Changing a minibinder against a DUF4845 protein

The starting design is an 85-residue minibinder that lays its first two helices against a DUF4845 domain-containing protein from unclassified Nitrospirota.

Target: MDGIPATRGERGGGRLGSLLLLALFAAGGYTGWAMLQPWLRFWHFRADAEATVRLAQVLGRDTLHQRLLKAAEEAGVLLDHPEEAIHLVYGNGHARVEASWSDAAEFPFGYEYWFDFHFDVEG

Starting binder: SNNAVMDIMIKVLAKFKAELQKKLSDDQVEKVMNKLVDNGEELAKVVVPIVDKTGFDDDDVIEKAFDDDLTPQYKKLVKEEKANN

Binder helix 1 covers target R54, L55, Q57 and V58. Helix 2 meets target L55, the loop residues L59 and G60, and the helical residues T63 and R67. All structures and outcomes here are computed predictions, not measurements. Each trial alters the best design so far, called the template.

1. Binder M6 rests on target R54, E30 hydrogen-bonds to target G60 and T63, and N34 to target R67. Is M6Q with E30M and N34E enhancing, neutral or detrimental for affinity? Strongly detrimental, by prediction. No reliable pose emerges, though methionine's inability to replace E30's hydrogen bonds may contribute.

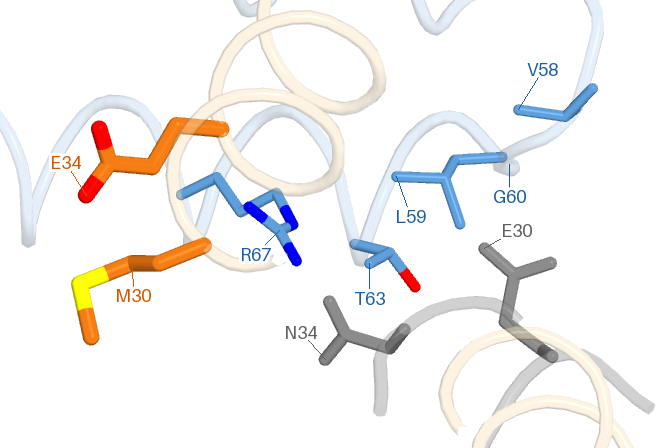
E30M and N34E on the template's pose near target G60, T63 and R67, with old side chains gray, new ones orange and target residues blue. These views use one predicted model apiece and draw its polar contacts as dashes; only those that persist from model to model count as bonds in the text.

2. Binder S1, K35 (helix 2) and K64 (helix 3) make no steady target contact. Would S1Q, K35A and K64E hurt binding? Yes, they are predicted to hurt badly. The placement becomes uncertain, which the contacts do not explain.

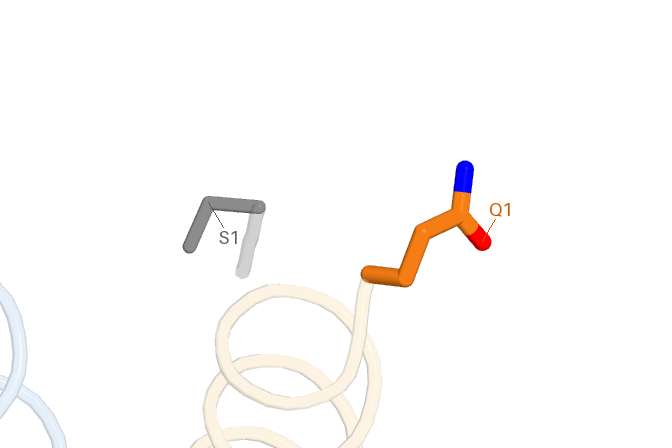
S1Q on the template's pose, with no target residue nearby.

3. On binder helix 1, M6 meets target R54, while A14 grazes target V58 and K17 lies against it. Would M6K, A14L and K17N make a stronger or weaker binder? Much weaker, as modelled. There is no dependable pose; lysine may be repelled by target R54.

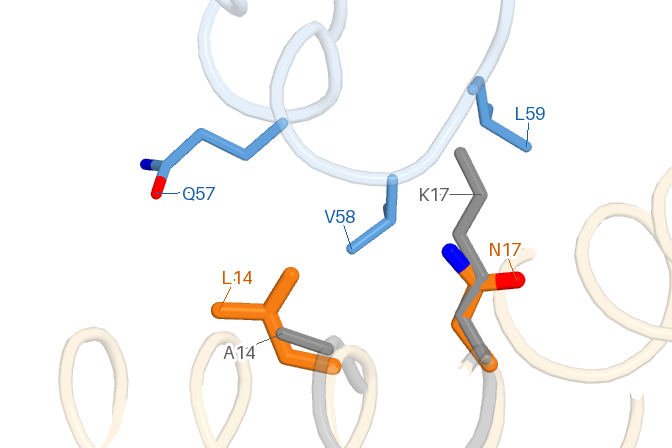
K17N and A14L near target Q57, V58 and L59.

4. Binder M6 touches target R54, L13 touches target V58, and M33 skims target V58 and L59. With M6H, L13I and M33Y, would the binder hold more firmly? No, far less firmly in the prediction. The pose is unresolved, perhaps because tyrosine crowds the target loop.

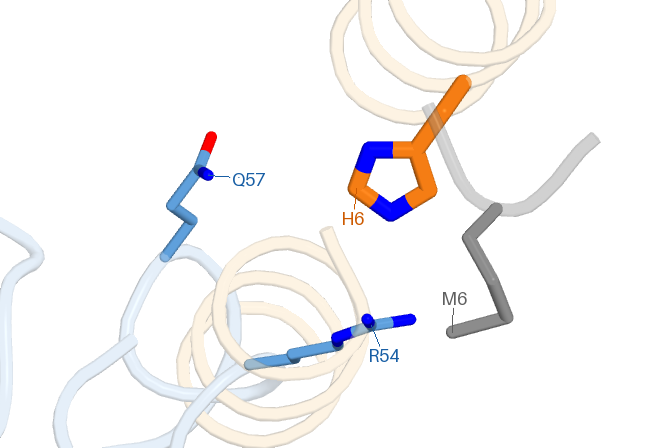
M6H on the template's pose near target R54 and Q57.

5. Binder K17 contacts target V58, E30 bonds to target G60 and T63, and D38 forms a salt bridge with target R67. How would you classify K17E, E30S and D38S together? Highly detrimental to predicted affinity. No clear pose remains; the serines are probably too short to keep those polar links.

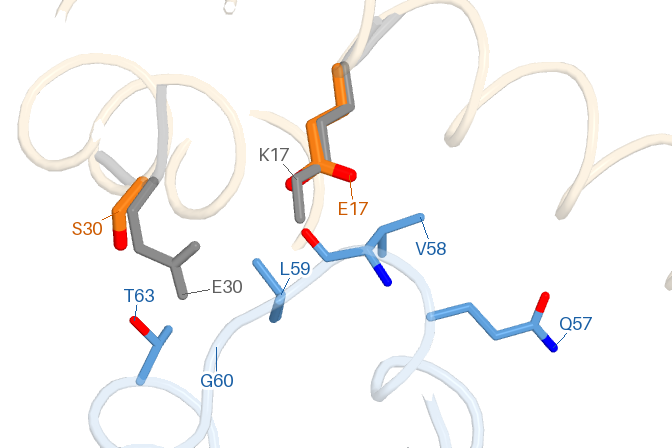
E30S and K17E on the template's pose near target V58, G60 and T63.

6. Binder N3 hydrogen-bonds to target R54, M6 leans on that arginine, and K17 on target V58. Would N3T, M6L and K17R hurt binding? Yes, they are expected to. R17 bonds to the backbone of target V58, and binder I10 also reaches that valine. However, T3 and L6 largely release target R54, and binder E30 stops packing against target L59. These losses seem to outweigh the gains.

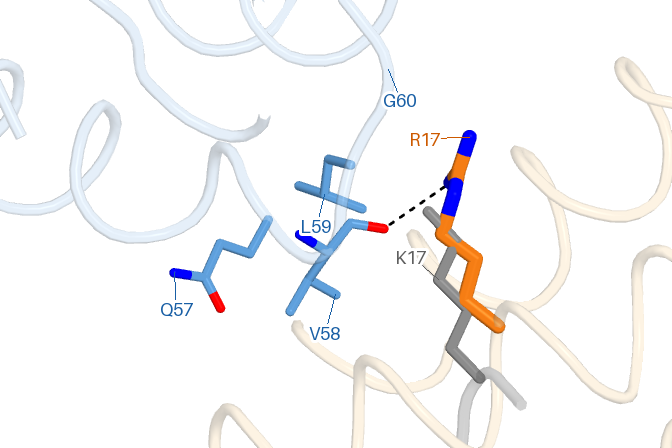
K17R near target Q57, V58, L59 and G60.

7. Binder K17 meets target V58, M33 brushes target V58 and L59, and D38 pairs with target R67. Is the binder stronger or weaker with K17R, M33D and D38E? Far weaker, by prediction. Its placement is unreliable, plausibly because D33 puts a charge beside hydrophobic side chains.

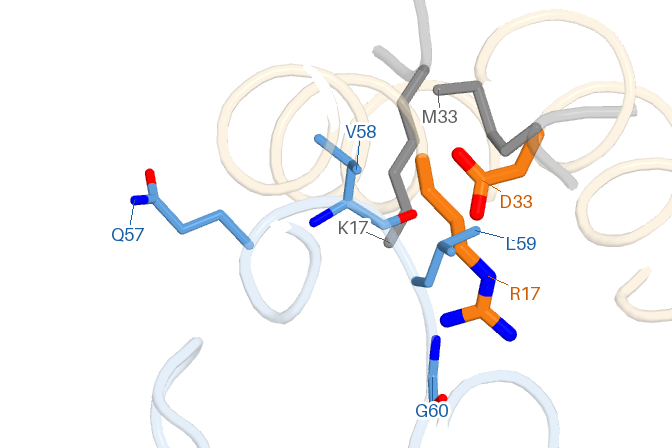
K17R and M33D on the template's pose near target V58 and L59.

8. Binder L13 and K17 lie against target V58, and E30 bonds to target G60 and T63. Given L13M, K17D and E30Q, would the hold be firmer? No, the modelled hold is much looser. No pose is trustworthy; one possibility is that aspartate lacks lysine's long carbon stem for covering the valine.

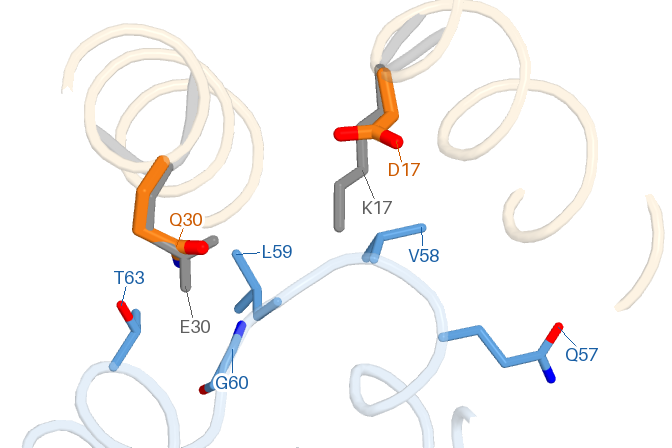
E30Q and K17D on the template's pose near target V58, G60 and T63.

9. Binder N3 and M6 engage target R54, while V37 nestles among target L55, L59 and R67. Are N3L, M6L and V37P enhancing, neutral or detrimental? Severely detrimental, as computed. The pose is uncertain. Proline lacks a backbone hydrogen-bond donor and probably distorts helix 2 at the interface.

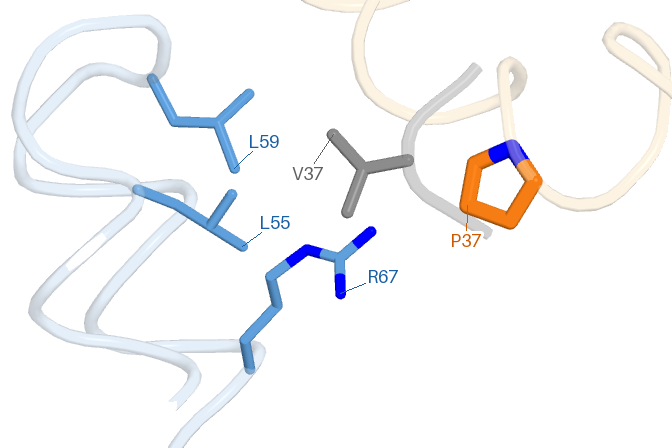
V37P on the template's pose near target L55, L59 and R67.

10. Binder I10 sits on target L55 and Q57, L13 on target V58, and D38 pairs with target R67. Would I10V, L13M and D38E hurt binding? Yes, the prediction worsens. The smaller V10 loses target L55, M13 makes only glancing contacts, and E38 forms no salt bridge. Side-chain length appears to matter even when the chemistry is preserved.

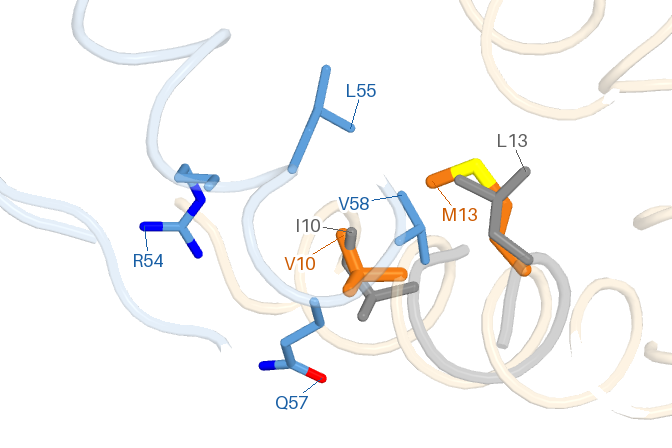
I10V and L13M near target L55, Q57 and V58.

11. Binder L13 and K17 cover target V58, and E30 bonds to target G60 and T63. Would you call the binder stronger or weaker with L13N, K17E and E30N? Much weaker, as predicted. No convincing pose forms. Asparagine may be too polar at 13 and too short at 30. The starting design remains the template.

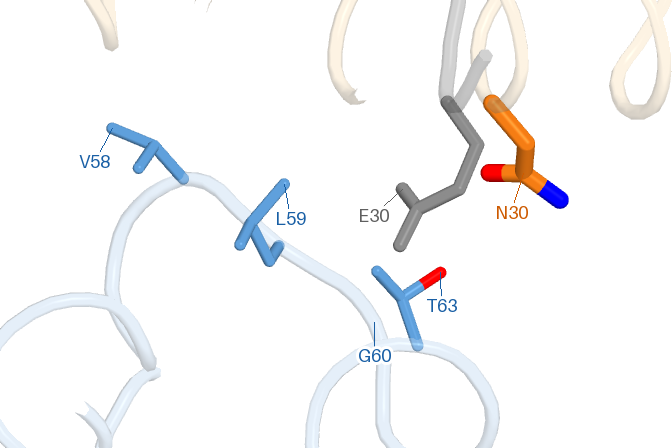
E30N on the template's pose near target L59, G60 and T63.

12. Binder M6 rests on target R54, A18 in helix 1 has no steady contact, and D38 pairs with target R67. With M6L, A18P and D38F, would the binder hold more firmly? Yes, more firmly in the prediction, and this becomes the template. L6 grazes target A51, F38 grazes target R67, and P18 stays clear. Elsewhere, binder D7 gains a salt bridge to target R54, I10 settles against that arginine, and binder E41 pairs with target R67. Binder N3 loses its hydrogen bond and L13 its packing. The new bridges may explain the gain, but no single change can be credited.

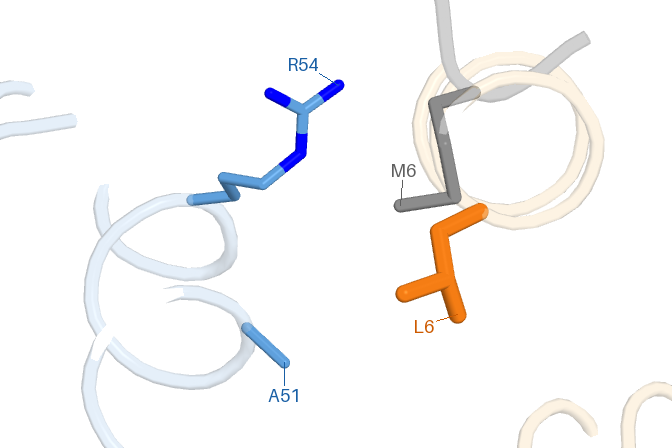
M6L near target A51 and R54.

13. Binder A14 skims target V58, N34 touches target T63 and bonds to target R67, and E41 pairs with that arginine. How would you classify A14K, N34A and E41Q? Strongly detrimental to computed affinity. K14 hydrogen-bonds to target Q57 and binder L6, L13 and F38 pack more closely, but A34 and Q41 release target R67, and binder I10 leaves target L55. The additions apparently cannot replace those contacts.

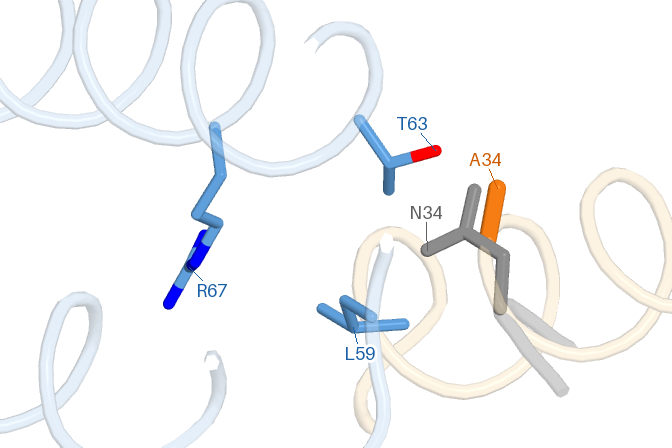
N34A near target L59, T63 and R67.

14. Binder L6 brushes target A51, F38 brushes target R67, and I50 in helix 2 has no steady contact. Would L6Q, F38D and I50V hurt binding? No, they are predicted to help, and all enter the template. Q6 fits against target A51, D38 regains its salt bridge, and binder N34 adds a backbone hydrogen bond with target R67; V50 stays clear. Having both D38 and E41 at that positive side chain is a likely benefit, though the trial does not isolate it.

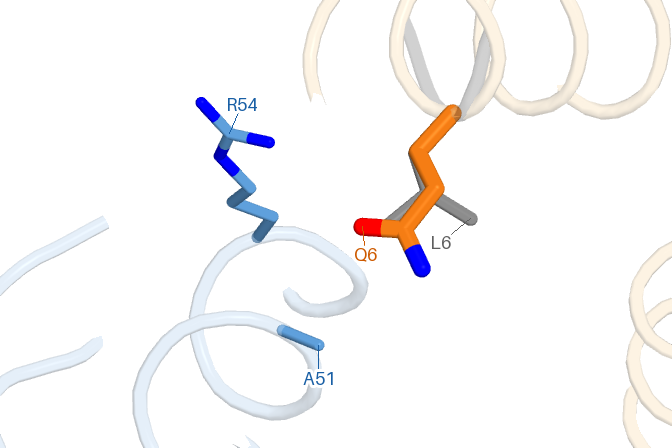
L6Q near target A51 and R54.

15. Binder N3 now lies on target R54 and Q6 on target A51, while L13 grazes target V58. Do N3S, Q6N and L13F give a stronger or weaker binder? Far weaker, as modelled. F13 presses on target V58, but the shorter S3 and N6 lose contact, and binder V37 and E41 disengage from target R67. Changes in helix 1 thus seem to unsettle helix 2.

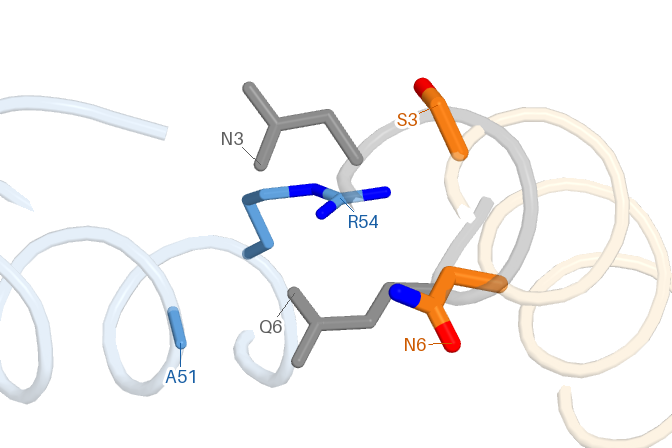
Q6N and N3S near target A51 and R54.

16. Binder A14 just reaches target V58, while D38 and E41 both pair with target R67. Given A14L, D38F and E41R, would the hold be firmer? No, it is expected to be much looser. L14 meets target V58, but binder K17 loses a hydrogen bond that the template makes to that valine's backbone. Both bridges vanish, and R41 puts like charge beside target R67. D38F was tolerated in trial 12, perhaps because E41 could take over.

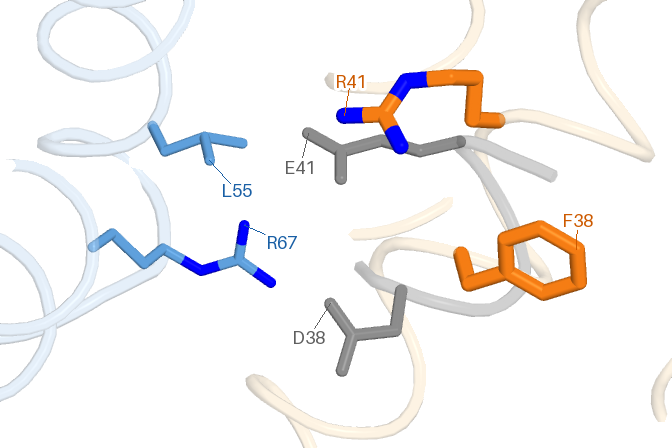
E41R and D38F near target L55 and R67.

17. Binder L13 skims target V58, E30 bonds to target G60 and T63, and V37 contacts target L55, L59 and R67. Are L13V, E30H and V37L enhancing, neutral or detrimental? Very detrimental, by prediction. V13 loses contact, H30 only touches target L59, and L37 trades target R67 for V58. Binder N3, I10 and K17 also lose interactions. Missing hydrogen bonds at 30 and extra bulk at 37 are both plausible causes.

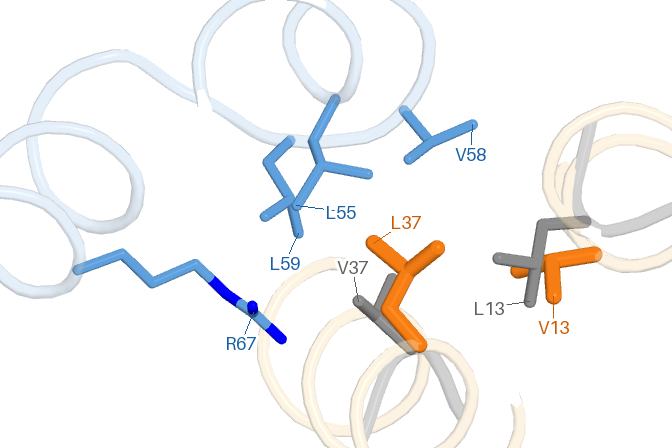
V37L and L13V near target L55, V58, L59 and R67.

18. Binder E30 lies against target L59 and T63 and bonds to target G60 and T63, while N34 and E41 hold target R67. Would E30Q, N34H and E41M hurt binding? Yes, the predicted harm is large. Q30 and H34 still form hydrogen bonds, but the pose shifts, Q30 loses the packing, M41 cannot form a salt bridge, and binder K17 loses its bond to target V58. Removing the negative charges probably contributes.

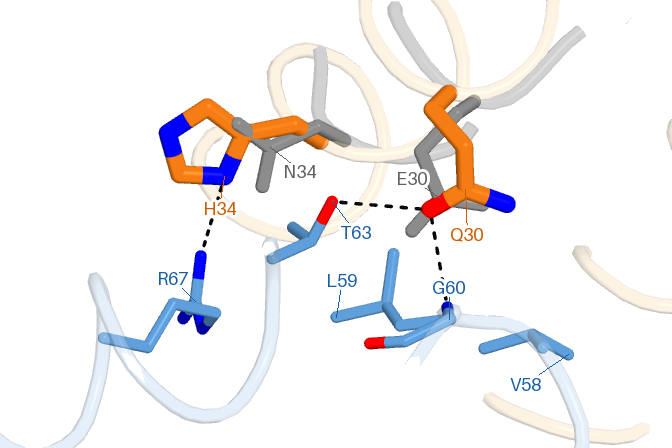
E30Q and N34H near target G60, T63 and R67.

19. Binder Q21 (helix 1) and V50 lack steady contacts, while N34 touches target T63 and bonds to target R67. Would Q21I, N34D and V50I leave a stronger or weaker binder? Much weaker, as computed. Without a reliable pose the cause is unclear, but aspartate may add too much negative charge near binder E30 and D38.

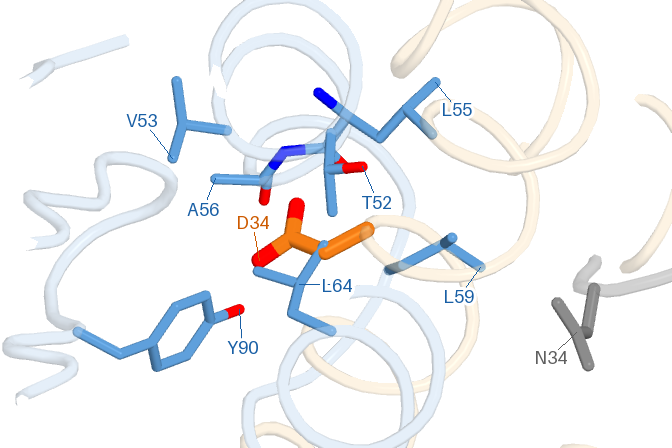
N34D on the template's pose, with target residues including L55, L59 and L64.

The best design comes from trial 14 and is predicted to bind far better than the start. It carries M6Q, A18P and I50V, with D38 restored.

Final binder: SNNAVQDIMIKVLAKFKPELQKKLSDDQVEKVMNKLVDNGEELAKVVVPVVDKTGFDDDDVIEKAFDDDLTPQYKKLVKEEKANN

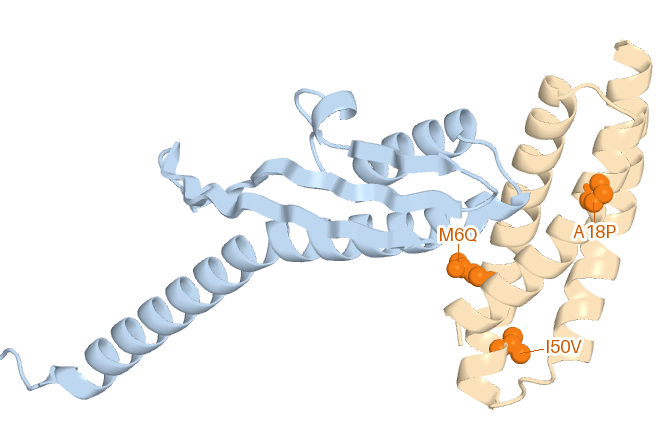
The final complex, with the target pale blue, the binder pale orange and side chains that differ from the start as orange spheres.

The predictions favor acidic partners for the target's arginines: binder D7 for target R54, and binder D38 and E41, beside a neutral N34, for target R67. They also favor glutamate at binder position 30, reaching target T63 and the backbone of target G60. Between these polar anchors, hydrophobic binder I10, M33 and V37 cover target L55, V58 and L59. The long binder K17 lies along target V58 and bonds to its backbone, while binder N3 and Q6 reach target R54 and A51.

The predictions disfavor sets of changes that shorten these side chains, remove the acid at binder position 30 or 41, put an acid at 17, 33 or 34, or place proline at 37. Because the changes always come in groups, each preference remains an inference.